# Fitting a nanobody to a stress responsive A/B barrel protein

Small side chains and exposed backbone give a binder little to hold. This site on a stress responsive A/B barrel domain protein from Actinomycetes runs from a helix bearing proline and alanines, through a loop, into a strand. A partner has to cover modest nonpolar patches while replacing the hydrogen bonds that the backbone would otherwise make with water.

Target sequence: MNESQFMHVVAFTLKPGVSREDPRAQAAATITSGHPAAIPEIATWYCGWDITHRPDSADFLLVSTFDTAADCETFQSHPEHQRGKEAWRQIATWMVADILPCGGEHS

Starting nanobody: EVQLVESGGGVVQPGGSLRLSCAASGFISDNTVNYWYRQAAGIERELIAAITGGGTLKYVDSVKGRFTISRDNSENTMYLQMNSLRAEDTGLYYCATKPINPGGFWGRYWGQGTLVTVSS

A model of the two together, with the target as the first chain:
Amino acid sequence: MNESQFMHVVAFTLKPGVSREDPRAQAAATITSGHPAAIPEIATWYCGWDITHRPDSADFLLVSTFDTAADCETFQSHPEHQRGKEAWRQIATWMVADILPCGGEHS
Amino acid sequence: EVQLVESGGGVVQPGGSLRLSCAASGFISDNTVNYWYRQAAGIERELIAAITGGGTLKYVDSVKGRFTISRDNSENTMYLQMNSLRAEDTGLYYCATKPINPGGFWGRYWGQGTLVTVSS
Repeated sequence: MNESQFMHVVAFTLKPGVSREDPRAQAAATITSGHPAAIPEIATWYCGWDITHRPDSADFLLVSTFDTAADCETFQSHPEHQRGKEAWRQIATWMVADILPCGGEHS
Repeated sequence: EVQLVESGGGVVQPGGSLRLSCAASGFISDNTVNYWYRQAAGIERELIAAITGGGTLKYVDSVKGRFTISRDNSENTMYLQMNSLRAEDTGLYYCATKPINPGGFWGRYWGQGTLVTVSS
């Protein structure tokens, strides 16, 4: 069984004055949740709103995997991803981590 | 949970054709992405074709114009029509699907594979 090794993680933080109930925030989350259906290069995908609301919590988290770094690059340039990124840019900032899992045993 | 069973593999001469089928145990919904992969001996499995629910198609360059991915949601079946087969097309062919699962997780489910051998 092949396992996807390239993990792409994004943590979004809403800008001051923007709540999670803001229609723009809900629209951005909806666009992002639709990416795996539109973008074949995405191997796995999970996203959602933070539930603990700590002072250092992000607001929305995306966890995804790709078979290769090249597949992630294709995802990055995909028009649906660009549409999602523009929606978030209006209302949030984000941090990105691209990793190969440390010390991971294959599951 | 989705289970997939491929069929239609076999031995064929160069220039020949085969049609692979992949029967799914669950619905192939409008949102499900469908895939064909192949694996030659000693090589990592490669994506050769994909079709999204919206009808967007992707093919690896080596099969463009020769292979056609399709699906029939009423039969829970997807297909790969392979024409103008070449020796380098020899390998184990897998179907895969990427549905949304309960809890919002998208992941791929894999078939067991069907062997295609192109030789004279």

All structures and binding outcomes here were computed, and none was checked by experiment. Numbering runs sequentially along each chain and follows no antibody scheme. Every edit was to the binder, and each variant was built on and compared with the working design, the best one so far.

## 1. A50->D + P99->L

A50 in CDR2 rested against target P40, while P99 in CDR3 made no lasting contact. Together, the edits left the binder with tighter predicted binding, and both were carried forward.

D50 still touched target P40, now joined by binder V33, and binder G53 gained a backbone hydrogen bond with target A37. The loops may have settled differently, though neither edit could be credited alone.

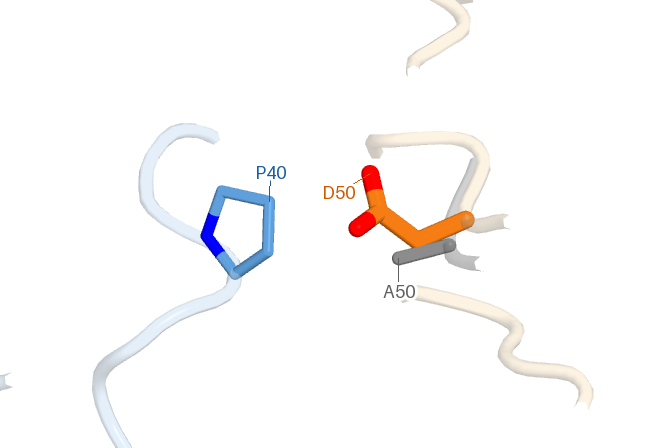
A50->D beside target P40, with the old side chain gray, the new one orange and the target blue. Throughout, dashed lines are the polar contacts of just the one model drawn; the text follows the consensus of the predictions, so the two can differ.

## 2. D50->N + F105->N

D50 touched target P40, and F105 in CDR3 lay across target T44 and Y46. When both became asparagine, predicted binding weakened, so the working design stood.

N50 kept its contact, but N105 reached only target Y46. A small polar amide probably covered that aromatic ring poorly.

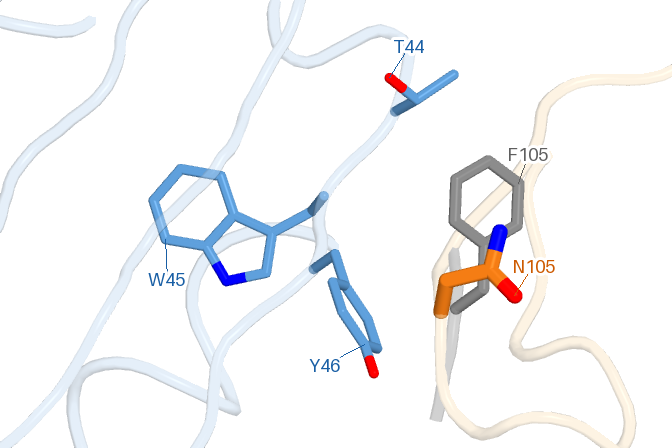
F105->N with target T44, W45 and Y46.

## 3. G104->A + F105->L

G104 grazed target W45 and Y46, next to where F105 covered target T44 and Y46. Modelled binding suffered badly, and the pair was dropped.

A104 remained at the fringe, and L105 touched only target Y46. The loop may have needed glycine's backbone freedom, but the two effects were not separated.

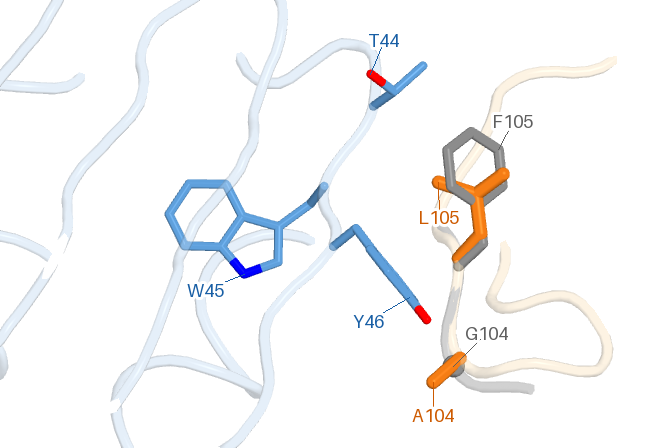
G104->A + F105->L with target T44, W45 and Y46.

## 4. D50->A + F105->L

The same leucine edit, facing target T44 and Y46, came here with a return to alanine beside target P40. The computed grip was tighter than before, and this became the working design.

A50 met target P40, and L105 held only target Y46. Binder K58 gained packing against target E41, while binder G53 lost its hydrogen bond. Leucine was evidently acceptable in this setting, which cast suspicion on G104->A in the previous variant. Removing a charge beside a nonpolar proline may also have helped.

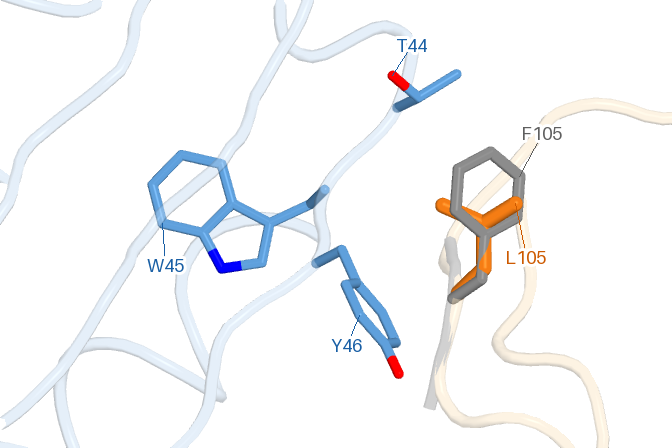
F105->L beside target T44, W45 and Y46.

## 5. Y35->W + L105->H

Y35 in CDR1 pressed against target P40 and hydrogen-bonded to its backbone, while L105 touched target Y46. Predicted affinity was far lower, and neither edit was kept.

W35 retained the hydrogen bond, but both it and binder A50 lost their packing against target P40. H105 stayed on target Y46. New contacts joined binder Y37 to target D67, and binder Y94 and W110 to target M1, suggesting that the bulkier ring had tilted the nanobody.

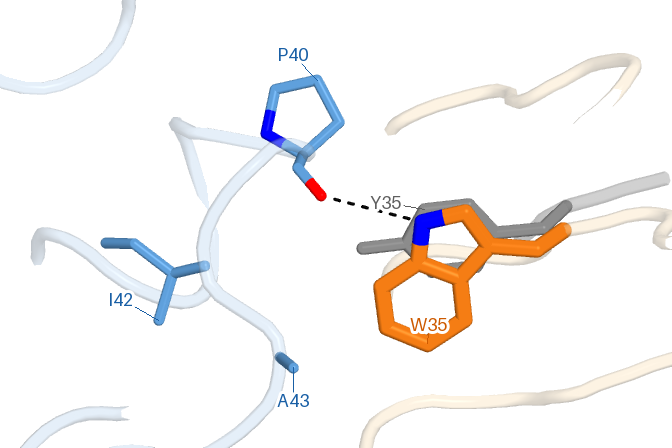
Y35->W with target P40, I42 and A43.

## 6. L99->P + I100->A

Neither CDR3 residue had a steady partner on the target. The computed effect was unfavorable for binding, so L99 and I100 stayed.

The replacements made no lasting contact either. Elsewhere, binder V33 and K58 lost packing against target P40 and E41, respectively, although binder G53 regained its hydrogen bond. An indirect effect through loop shape seemed plausible.

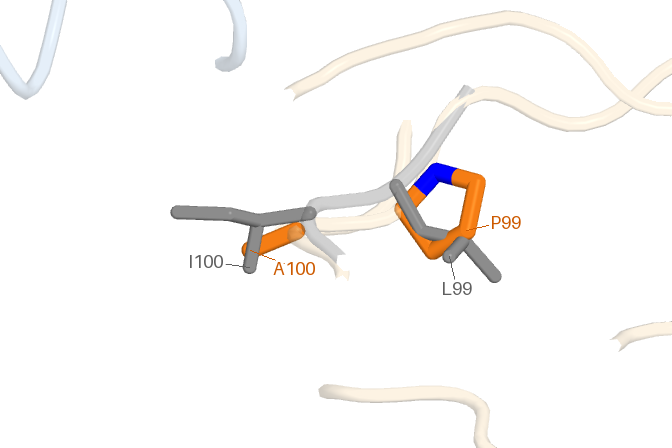
L99->P + I100->A, with no target residue near enough to draw.

## 7. K98->W + W106->Y

K98 hydrogen-bonded to the backbone of target P36, I39 and I42. W106 nestled against target P36, A37 and W45, pairing backbones with the last. The edits left the binder predicted to hold far less tightly and were discarded.

No reliable bound arrangement emerged. Tryptophan cannot donate three hydrogen bonds as lysine's ammonium group can, which was a likely cost, although the smaller ring at 106 may have contributed.

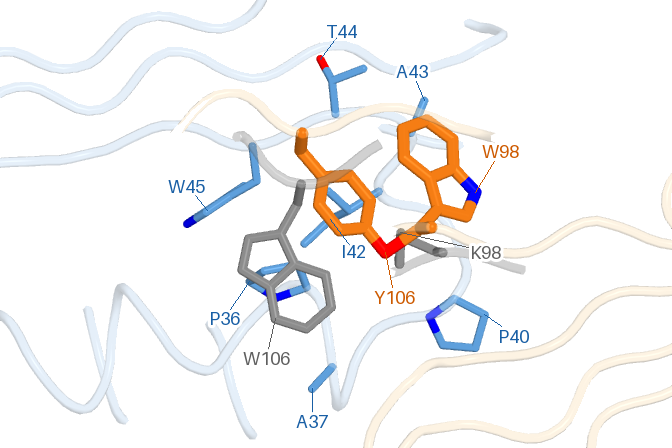
K98->W + W106->Y laid onto the earlier design's pose, with target P36, A37, P40 and I42 through W45.

## 8. V33->Y + R108->E

V33 touched target A37 and P40, while R108 leaned on target A43 and formed a salt bridge with target D67. When these edits were introduced, modelled binding weakened sharply, and the working design was retained.

The variant could not be placed with confidence. Glutamate could have repelled target D67, and tyrosine could have crowded the end of the helix.

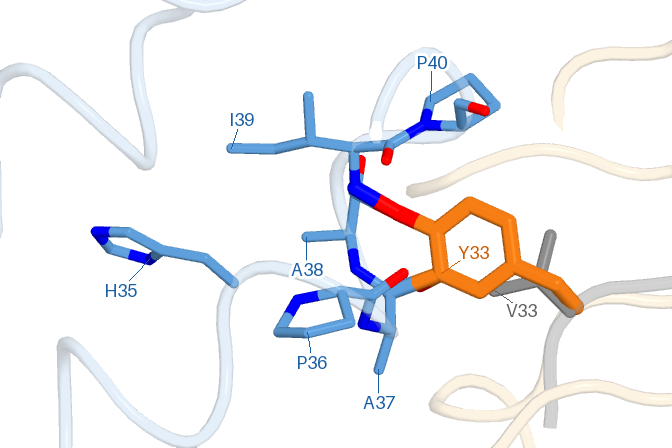
V33->Y with target H35 through P40.

## 9. G53->V + G107->R

G53 in CDR2 had no stable contact, and G107 in CDR3 only brushed target A43 and T44. Predicted binding improved, and both edits entered the working design.

V53 packed against target A37 and made a backbone hydrogen bond with it, while binder V33 lost touch with target P40. R107 remained peripheral. The contacts pointed toward valine covering a small nonpolar patch, but no variant isolated that edit.

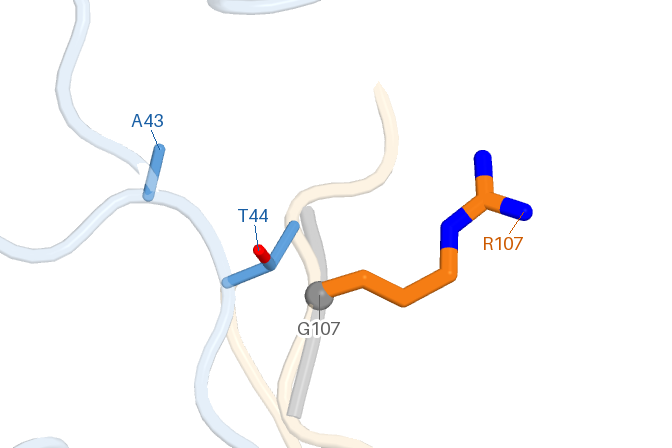
G107->R beside target A43 and T44.

## 10. L99->P + N101->D

Neither L99 nor N101 consistently touched the target. This variant's modelled grip was much looser, and it was set aside.

The new residues found no steady partners. Binder I100 moved onto target P36 and A37, while binder K98 lost its bond to target I39 and binder W106 left target A37. CDR3 had apparently rearranged at the expense of existing contacts.

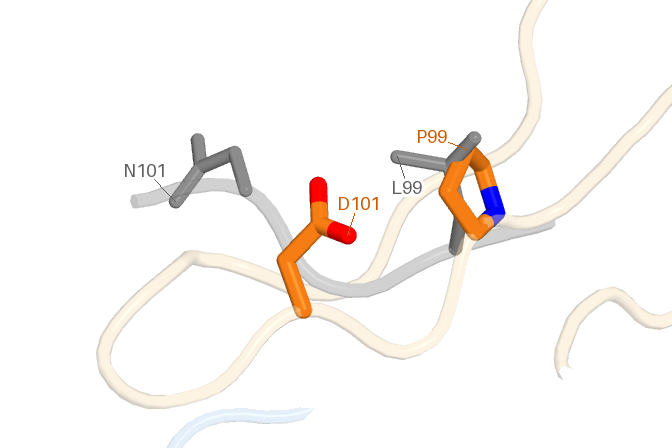
L99->P + N101->D, with no target residue close enough to show.

## 11. V33->I + R107->N

V33 sat against target A37, and R107 skimmed target A43 and T44. Expected affinity fell far below that of the working design, which stayed unchanged.

I33 and N107 had the same partners as their predecessors, so the contacts did not explain the drop.

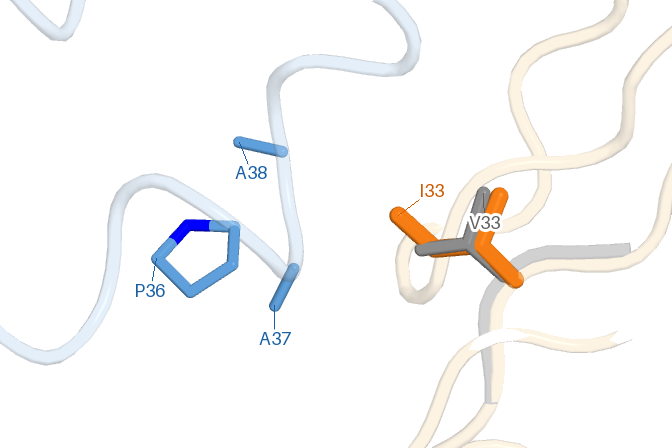
V33->I with target P36, A37 and A38.

## 12. I28->S + R107->T

I28 in CDR1 made no regular contact, and R107 lay at the margin near target A43 and T44. The predicted effect was roughly neutral, and the edits were not adopted.

S28 and T107 were just as uninvolved. Arginine therefore seemed dispensable at 107, making V33->I a stronger suspect in the previous variant without clearing asparagine.

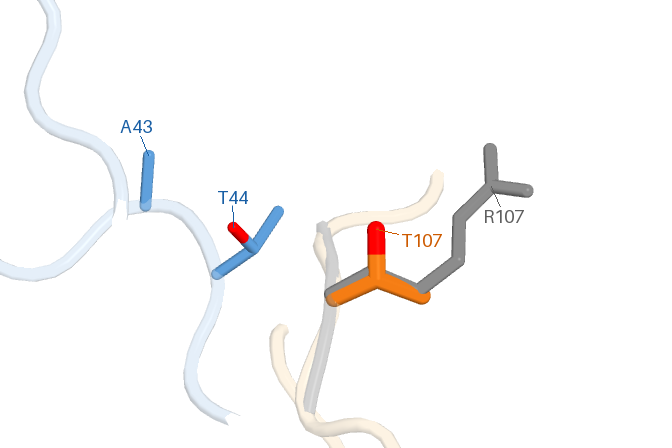
R107->T beside target A43 and T44.

## 13. W106->I + R107->I

W106 spanned target P36, A37 and W45, whereas R107 hardly reached target A43 and T44. The two isoleucines left computed binding weaker and were not kept.

I106 preserved the backbone bond to target W45 but packed only against target P36. I107 met target T44, and binder I100 reached target P36 and A37. These additions apparently could not replace the broad indole ring.

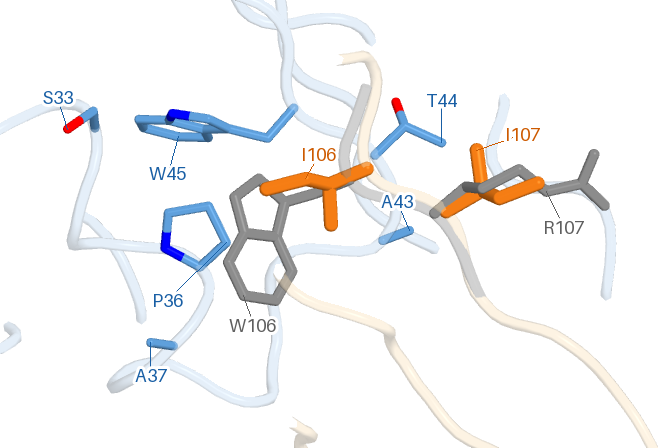
W106->I + R107->I with target S33, P36, A37, A43, T44 and W45.

## 14. A50->T + K98->H

A50 touched target P40, and K98 bridged the backbone of target P36, I39 and I42. With both edits introduced, predicted binding was greatly weakened, and the working design stood.

H98 packed against target P36 and P40 but missed the bond to target I39. T50 lost steady contact, binder Y35 lost its hydrogen bond, and binder T52 left target A38 and P40. New contacts from binder R107 and R108 did not compensate. The fit around the target loop had probably shifted.

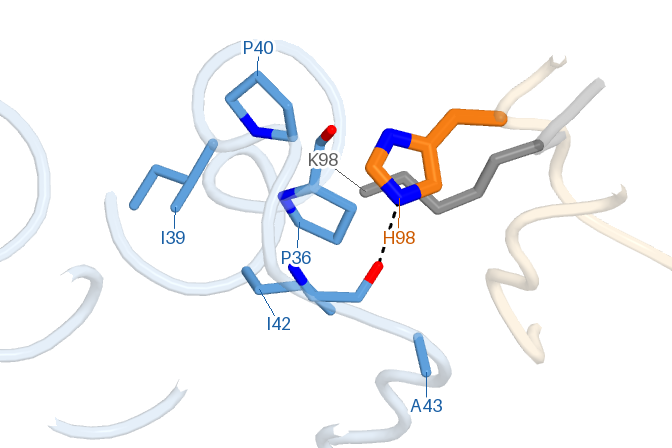
K98->H with target P36, I39, P40, I42 and A43.

## 15. V33->I + R108->G

V33 touched target A37. R108 hydrogen-bonded to target S4, rested on target A43 and paired with target D67. Computed binding suffered heavily, and the variant was dropped.

There was no trustworthy pose to inspect. Glycine would remove all of arginine's side-chain interactions, but V33->I had already accompanied one large loss, so either edit could have been responsible.

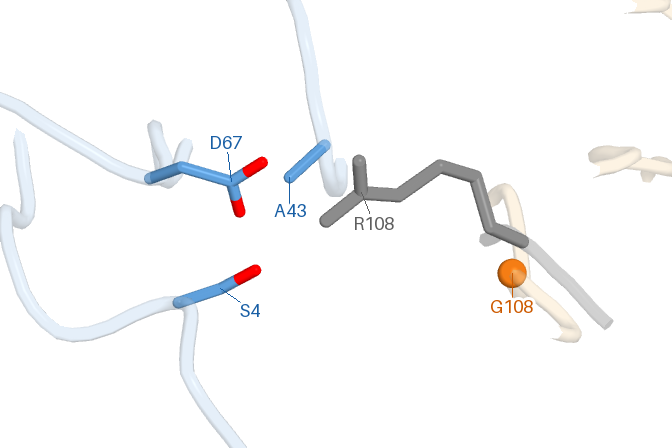
R108->G with target S4, A43 and D67.

## 16. K98->W + G104->W

K98 held the backbone of target P36, I39 and I42, while G104 lightly touched target W45 and Y46. The predicted grip was far looser, and both edits were rejected.

The binding geometry was again uncertain. Each position had figured in large losses before, and bulky rings probably suited neither the polar niche nor the loop's shape.

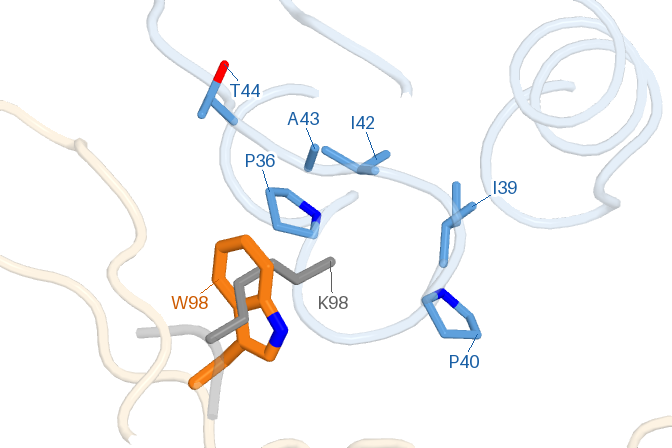
K98->W with target P36, I39, P40, I42, A43 and T44.

## What this target wants from a binder

The best design was variant 9, carrying G53->V + P99->L + F105->L + G107->R relative to the start. Its interface was confidently modelled, and its predicted binding was far better than the starting nanobody's.

Final sequence: EVQLVESGGGVVQPGGSLRLSCAASGFISDNTVNYWYRQAAGIERELIAAITVGGTLKYVDSVKGRFTISRDNSENTMYLQMNSLRAEDTGLYYCATKLINPGGLWRRYWGQGTLVTVSS

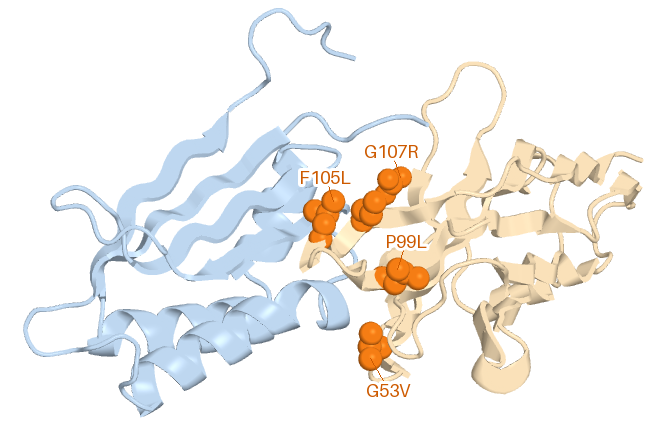
The final complex, with the target pale blue, the binder pale orange and side chains that differ from the start as orange spheres.

The predictions favored two long, positively charged binder residues: K98 to hydrogen-bond with the backbone of target P36, I39 and I42, and R108 to reach target S4 and D67. They also favored a broad aromatic at binder 106, bridging helix and strand, and a nonpolar residue at binder 105 against target Y46.

Around target A37, A38 and P40, the preferred binder side chains were compact: V33, A50, T52 and V53. Binder Y35 added both packing and a hydrogen bond. Within CDR3, L99 and G104 may have supported the loop's shape, while position 107 accepted arginine or threonine.

The models argued against extra bulk at binder 33, 35 or 104, polar residues at 105, proline at 99, and replacing K98, W106 or R108. Because every variant paired two edits, these preferences for single positions remain inferences.